# Fitting a nanobody to an Imm63 domain

How does a binder grip a surface where charged side chains sit right beside greasy ones? That is the problem posed by this Immunity protein 63 domain-containing protein from Actinomycetes, whose K45, D46, R59 and D127 share a site with W43, F50 and I128. Every structure and binding outcome here is a computed prediction, and none has been measured.

Target sequence: MTTISNDKFIEAVVSAAHRKVIELSEEHIFFNGPDPQVMIHIWRKDGFYFSGTSERSYRPGGEIRANDLTTVKQWLVMELFDHLRLSLHLEDIGIAFRWLSPAPHWSQDLETGELLYEGSSTGIIADISTRAALNLPWFMKHSPERLFEIAHIESTKEVCQALFGMPRVPFAKPTDRQE

Starting nanobody: QVQLQESGGGLVQAGGSLRLSCAASGGTSSIDYMAWFRQAPGKAREFAAGIDTRDGSTDYEDSVKGRFTISRDNAKNTMYLQMNSLKPEDTAVYYCAAALVTFKSGIRRRKLYDYWGKGTQVTVSS

A model of the two together, with the target as the first chain:
Amino acid sequence: MTTISNDKFIEAVVSAAHRKVIELSEEHIFFNGPDPQVMIHIWRKDGFYFSGTSERSYRPGGEIRANDLTTVKQWLVMELFDHLRLSLHLEDIGIAFRWLSPAPHWSQDLETGELLYEGSSTGIIADISTRAALNLPWFMKHSPERLFEIAHIESTKEVCQALFGMPRVPFAKPTDRQE
Amino acid sequence: QVQLQESGGGLVQAGGSLRLSCAASGGTSSIDYMAWFRQAPGKAREFAAGIDTRDGSTDYEDSVKGRFTISRDNAKNTMYLQMNSLKPEDTAVYYCAAALVTFKSGIRRRKLYDYWGKGTQVTVSS
């Protein structure tokens, strides 16, 4: 059984971002993000997979709770997407700190943070104050491996077409913002 | 896997004090945060007080701030709620709850808690 600390995909993505995975345990890793004061964490507890960040400490604040490591891998590629492209000497697409419009058919229960697909629970909780709440569903349309491949496409127009189904990033409109 | 058991509830006169305990067992090292919720008759279950198991930081709902004190004995995996200056409006079933993760937006909403005790009744007579 693969543990968090020995997952080859996570290692490959983090290495491509010119960062080094640090193991706290077999089921908890972190690495410095694009901002070196922010540590990005992936961990597992009681059958759930988590992702999130910490600043100035090793105690992460949660962004995602999921039933499947696949979701957290999609989050990882999303979080690092612009940085990966810059590390590959490609133009970023400008999503690092931006909210996207809600993905078609996706919504969030604002009381629980649960992500809903066509009104039904997915078992995924996203922190309501972080951009993962709106952005992650766009990335969940693709396998983690496909997302990593998309990050290598030279043309930003083609990246957006592959990733979002349109030639530009679907940035949030004023009417799309959550309170 | 994690099991929570409350004790210490009862009947008390207004102005009095009670101390609630919540004993945790079964995989407790994975718990990030513990809290007391309460449910008054005819009302929703609401956050009262919480404590981060990692650094001991605390959070209190406004109506209990200054009167209730939450604490935790890490060696015994037991959380306590010292309730002073009790009022009739504090009458409720008090629930112990535990969460595997502390979300960045906060952790006051009951559905963010993964494990729950069965509750203990606190009744404050006027």
């Amino acid at each position: 059984m693969t543990t968090i600390s020995n997952d080859k995909f996570i290692e490959a993505v983090v290495s491509a971002a010119h960062r080094k995975v640090i193991e706290l345990s077999e089921e908890h890793i972190f690495f410095n993000g694009p901002d070196p004061q922010v540590m990005i964490h992936i961990w597992r507890k009681d059958g759930f997979y988590f992702s999130g960040t910490s600043e100035r400490s090793y105690r992460p604040g949660g962004e995602i709770r999921a039933n499947d490591l696949t979701t957290v891998k999609q989050w990882l590629v999303m979080e690092l997407f612009d940085h990966l492209r810059l590390s590959l000497h490609l133009e970023d697409i400008g999503i690092a700190f931006r909210w996207l419009s809600p993905a078609p058919h996706w919504s969030q229960d604002l009381e629980t943070g649960e992500l809903l697909y066509e009104g039904s629970s997915t078992g995924i909780i996203a922190d309501i104050s972080t951009r993962a709440a709106l952005n992650l569903p766009w990335f969940m349309k693709h396998s983690p491996e496909r997302l990593f491949e998309i990050a290598h496409i030279e043309s930003t127009k083609e990246v957006c077409q592959a990733l979002f189904g349109m030639p530009r990033v679907p940035f949030a409109k004023p009417t799309d913002r959550q309170e | 896997q994690v099991q929570l058991q409350e004790s210490g509830g009862g009947l008390v006169q207004a102005g009095g004090s009670l101390r609630l305990s919540c004993a945790a067992s079964g995989g407790t090292s994975s718990i990030d945060y513990m809290a007391w919720f309460r449910q008054a008759p005819g009302k929703a279950r609401e956050f009262a007080a919480g404590i981060d198991t990692r650094d001991g930081s605390t959070d209190y709902e406004d109506s209990v701030k200054g009167r209730f004190t939450i604490s935790r004995d890490n060696a015994k995996n037991t959380m306590y709620l010292q309730m002073n200056s009790l009022k009739p409006e504090d009458t409720a079933v008090y629930y112990c709850a535990a969460a595997l993760v502390t979300f960045k937006s906060g952790i006051r909403r009951r559905k963010l808690y993964d494990y729950w005790g069965k509750g203990t009744q606190v009744t404050v007579s006027s």

Numbering runs sequentially along each chain and follows no antibody scheme. Each mutant is built on and compared with the incumbent, the best design so far. Changes are always in the binder.

## CDR3 and CDR2, from F50 to R59

What comes of V to I at position 101, where valine rests on the target's F50? The mutant ranks lower. Isoleucine also reaches the target's W43 and G62, but the binder's R54 loses a hydrogen bond to the backbone of target P60. The extra bulk may nudge the binder out of place.

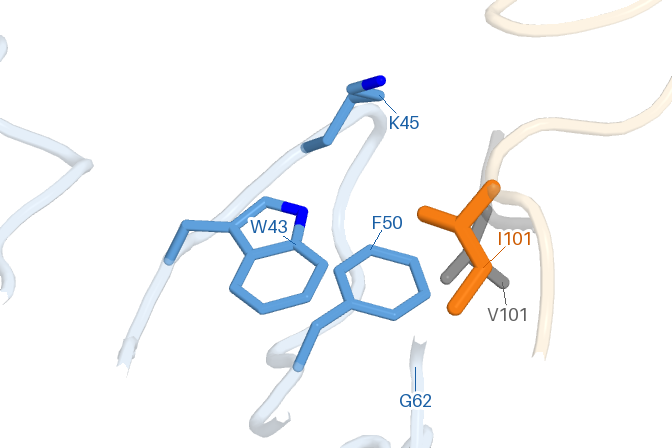
V to I at position 101 near target W43, F50 and G62, with the old side chain gray, the new one orange and target residues blue. Only one of the repeated predictions is pictured each time, with dashes for its possible hydrogen bonds; the description keeps to bonds found in a majority of the models.

How about L to I at position 100 with L to P at position 112? The first leucine lies against target D46, F48 and F50, while the second grazes T112 and I125. The pair is predicted to be very damaging, and no reliable binding pose emerges. Proline could distort CDR3, but this mutant cannot separate the two changes.

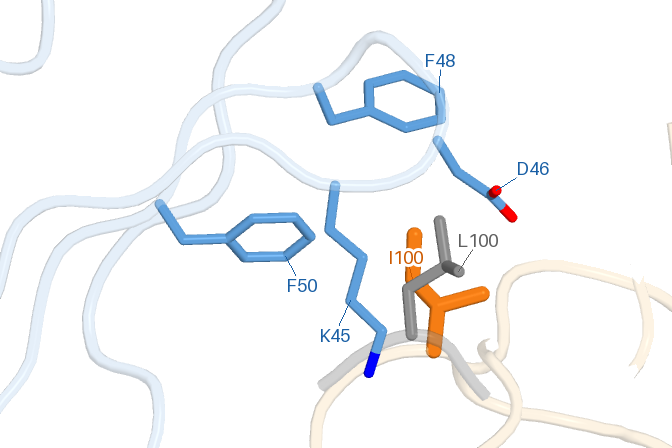
L to I at position 100, with target K45, D46, F48 and F50.

What follows from R to Y at position 54 and G to L at position 106? The arginine bonds to target P60 and sits against the like-charged R59, and the glycine has no lasting contact. This mutant ranks higher and becomes the incumbent. Tyrosine lies on target S57 and R59, leucine covers G113 and I128, and the binder's D32 and D52 gain salt bridges to R59. Relieved repulsion and added nonpolar contact may both contribute.

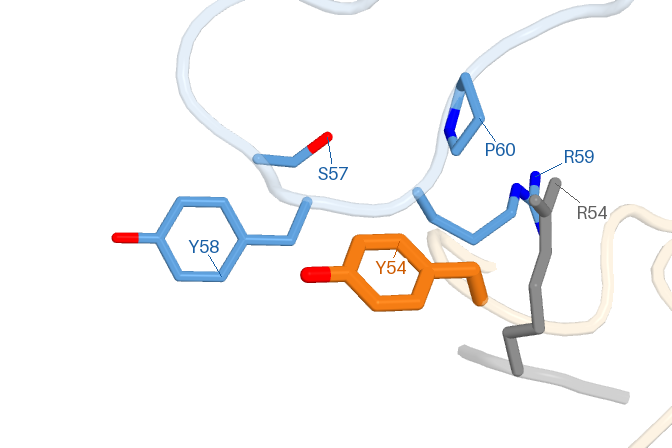
R to Y at position 54, with target S57, Y58, R59 and P60.

And L to I at position 100 alone, where leucine now touches target K45 and D46? It is predicted to strengthen binding and is carried forward. Isoleucine keeps the backbone hydrogen bond to K45 and adds F50, which its branched shape may fit better. This points to proline as the earlier problem, although the surrounding design has since changed.

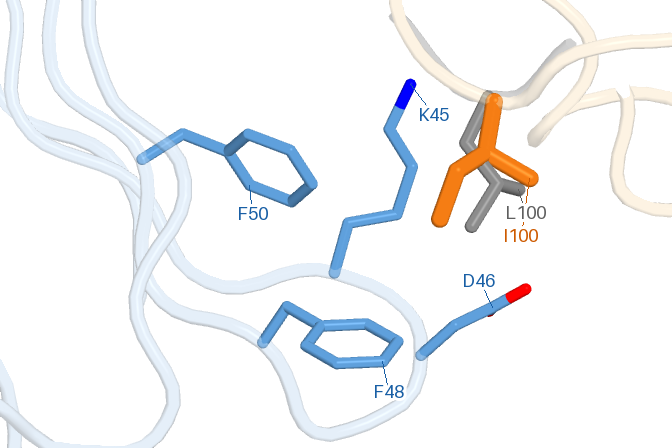
L to I at position 100, with target K45, D46, F48 and F50.

What does I to N at position 100 do to that contact with target K45, D46 and F50? The mutant ranks far lower. Asparagine hydrogen-bonds to D46 but leaves F50, suggesting that a polar bond is a poor substitute for nonpolar packing here.

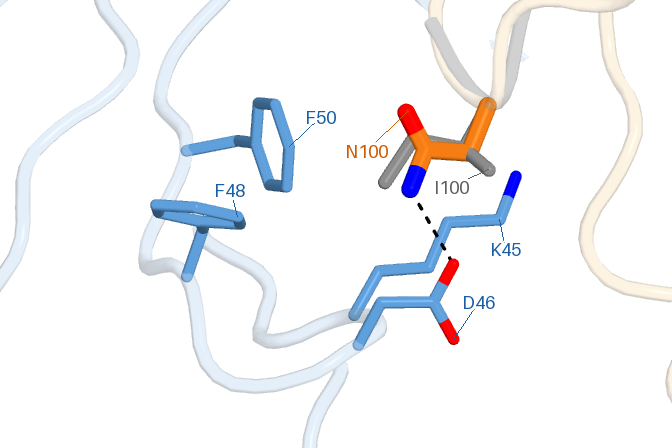
I to N at position 100, with target K45, D46, F48 and F50.

What about Y to E at position 54 with L to G at position 106? Tyrosine sits on target S57 and R59, and leucine on T112, G113 and I128. Predicted binding weakens sharply. Glutamate forms a salt bridge with R59 and a hydrogen bond to S57, while glycine holds nothing. Those new bonds apparently cannot offset losing two large side chains, whose separate worth is unknown.

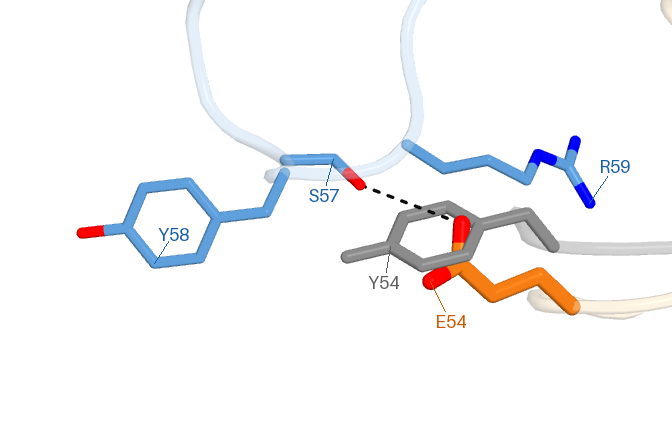
Y to E at position 54, with target S57, Y58 and R59.

## The loops around K45, R59 and D127

How does S to A at position 30 fare, given that serine touches target K45 and bonds to it through the backbone? It is predicted to be tolerated, with no clear gain, so the incumbent stays. Alanine keeps both contacts, which suggests the hydroxyl is dispensable here.

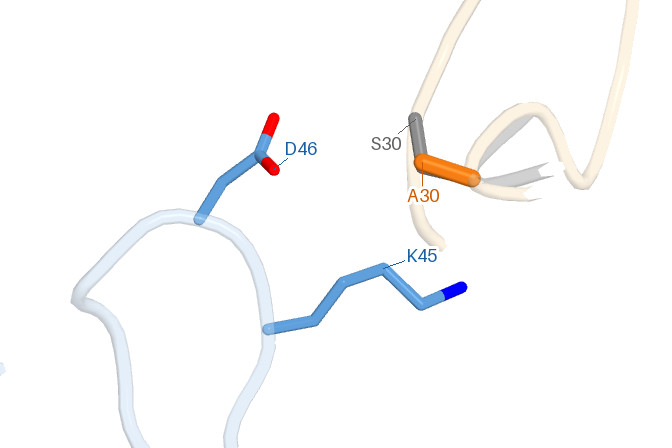
S to A at position 30, with target K45 and D46.

What happens with D to E at position 32 and K to S at position 111? Aspartate forms salt bridges to target K45 and R59, and lysine leans on T112. The mutant ranks lower. Both bridges survive and serine bonds to the T112 backbone, but the binder's I100 leaves target F50 and its F103 leaves I125. The longer acid may shift the loops, though either change could be responsible.

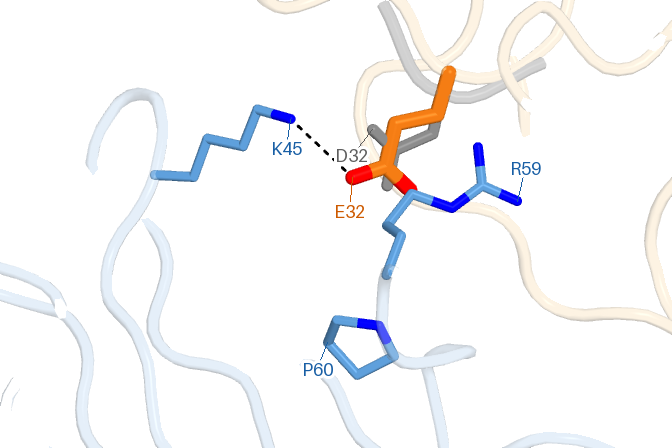
D to E at position 32, with target K45, R59 and P60.

Where do D to N at position 52 and S to K at position 105 lead? Aspartate pairs with target R59, and serine hydrogen-bonds to D127 and the I128 backbone. Together they are predicted to weaken binding greatly. Asparagine loses R59, and lysine rests on D127 and I128 with only its backbone bond left. The binder's D32 also loses its bridge to target K45, so the cost probably lies in several lost polar links.

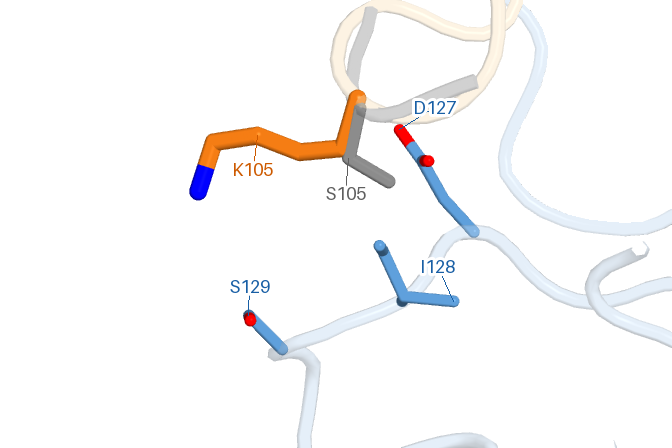
S to K at position 105, with target D127, I128 and S129.

What of Y to V at position 54 with F to T at position 103? Tyrosine covers target S57 and R59, while phenylalanine spans G62 through R65, I125 and D127. The mutant ranks far lower and has no dependable pose. Removing both rings plausibly strips away too much contact surface.

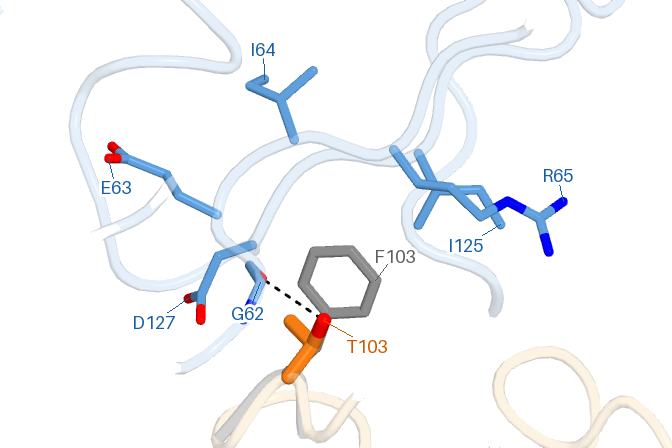
F to T at position 103, with target G62 through R65, I125 and D127.

How do L to S at position 106 and K to H at position 111 turn out? Leucine contacts target T112, G113 and I128, and lysine also touches T112. The prediction is severely damaging, again with no trustworthy pose. Losing leucine's nonpolar surface is one possible cause, but histidine may share the blame.

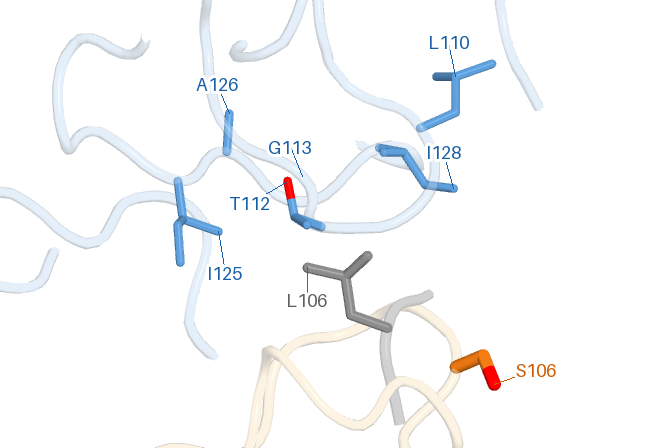
L to S at position 106, with target T112, G113, I128 and their neighbors.

What results from S to I at position 29 and L to V at position 112, where neither old residue has a steady hold on the target? The mutant ranks higher, and both changes enter the incumbent. Isoleucine settles against target K45 and D46, while valine only brushes I125. The binder's V101 and F103 also pick up target W43 and F50, respectively. The added packing may explain the gain, though neither change is tested alone.

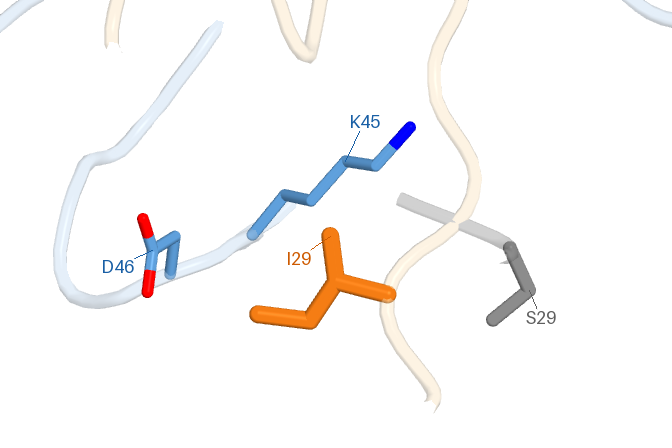
S to I at position 29, with target K45 and D46.

## CDR3 and CDR1 across the site

What is the effect of S to N at position 105, where serine bonds to target D127 and the backbones of I128 and S129? Binding is predicted to be much weaker. Asparagine bonds to D127 and S129, but the backbone links vanish and the binder shifts. As with lysine, the side chain seems too large for this snug polar spot.

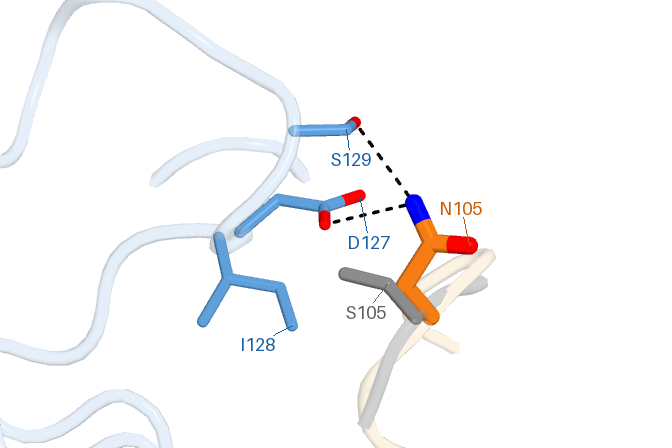
S to N at position 105, with target D127, I128 and S129.

And K to N at position 104 with R to Y at position 109? Lysine now barely meets target D127, while arginine lies on E111 and bonds to the L110 backbone. This pair ranks far lower. Asparagine gains a backbone bond to D127, and tyrosine keeps E111 but loses L110. Removing two positive charges near acidic target residues may hurt, though the contacts alone hardly explain so large a drop.

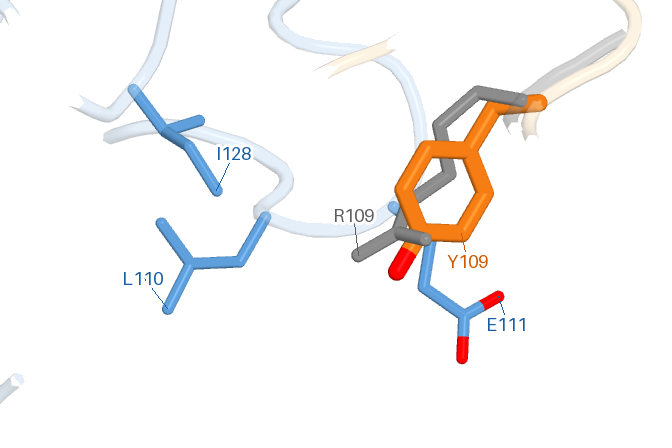
R to Y at position 109, with target L110, E111 and I128.

What about Y to V at position 33 and T to V at position 102? Tyrosine has no persistent contact, and threonine pairs backbone to backbone with target G62. The ranking is essentially unchanged, and the incumbent remains. V33 stays clear of the target and V102 keeps the G62 bond, which likely needs no particular side chain.

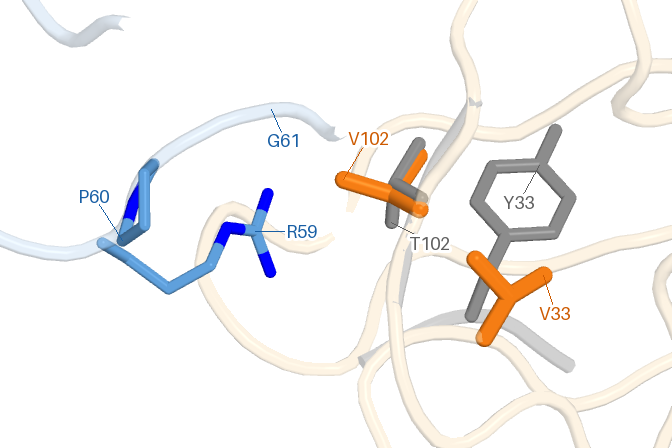
Y to V at position 33 and T to V at position 102, with target R59, P60 and G61.

How does the binder take S to L at position 30 with I to V at position 100? Serine hydrogen-bonds to target K45, and isoleucine touches K45, D46 and F50. The mutant ranks far lower, with no credible pose. Leucine may crowd K45, or valine may fall short of F50.

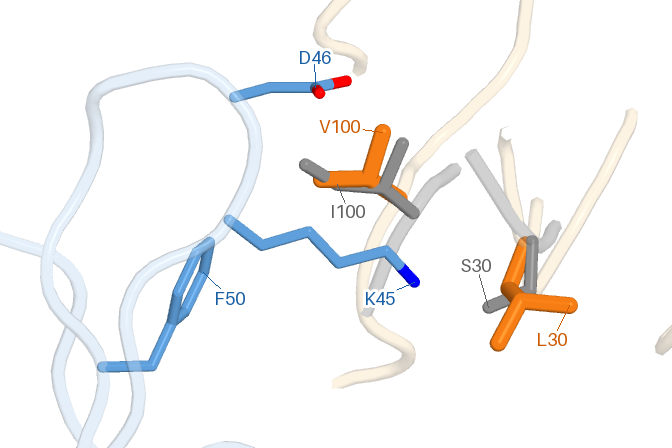
S to L at position 30 and I to V at position 100, with target K45, D46 and F50.

## The whole interface

The best design carries I29, Y54, I100, L106 and V112. It ranks far above the start, and its interface is predicted with confidence.

Final nanobody: QVQLQESGGGLVQAGGSLRLSCAASGGTISIDYMAWFRQAPGKAREFAAGIDTYDGSTDYEDSVKGRFTISRDNAKNTMYLQMNSLKPEDTAVYYCAAAIVTFKSLIRRRKVYDYWGKGTQVTVSS

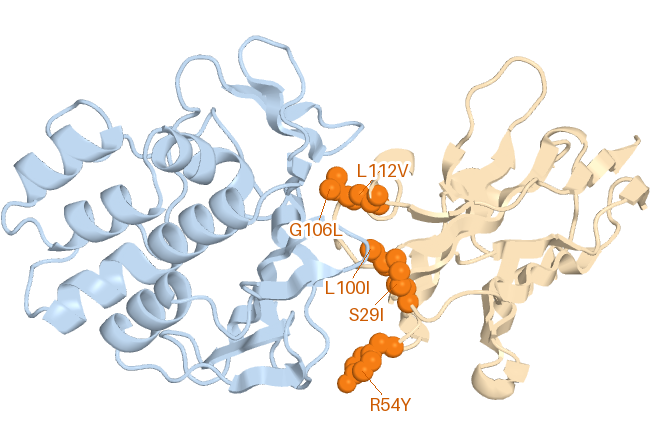
The final complex, with the target pale blue, the binder pale orange and side chains that differ from the start as orange spheres.

What does this target want from a binder? The predictions favor nonpolar side chains of the right shape: isoleucine at 100 and valine at 101 against target F50, and a small serine at 105 to bond with the D127 loop. Evidence from paired changes also supports isoleucine at 29 by target K45, aromatic rings at 54 and 103, leucine at 106 on target I128, aspartates at 32 and 52 facing target R59, and positive residues at 109 and 111 near target E111 and E114.

Positions 30 and 102 bond through their backbones and accept similarly sized replacements. The predictions disfavor enlarging 101 or 105, trading nonpolar packing for a polar bond and, less certainly, placing proline at 112.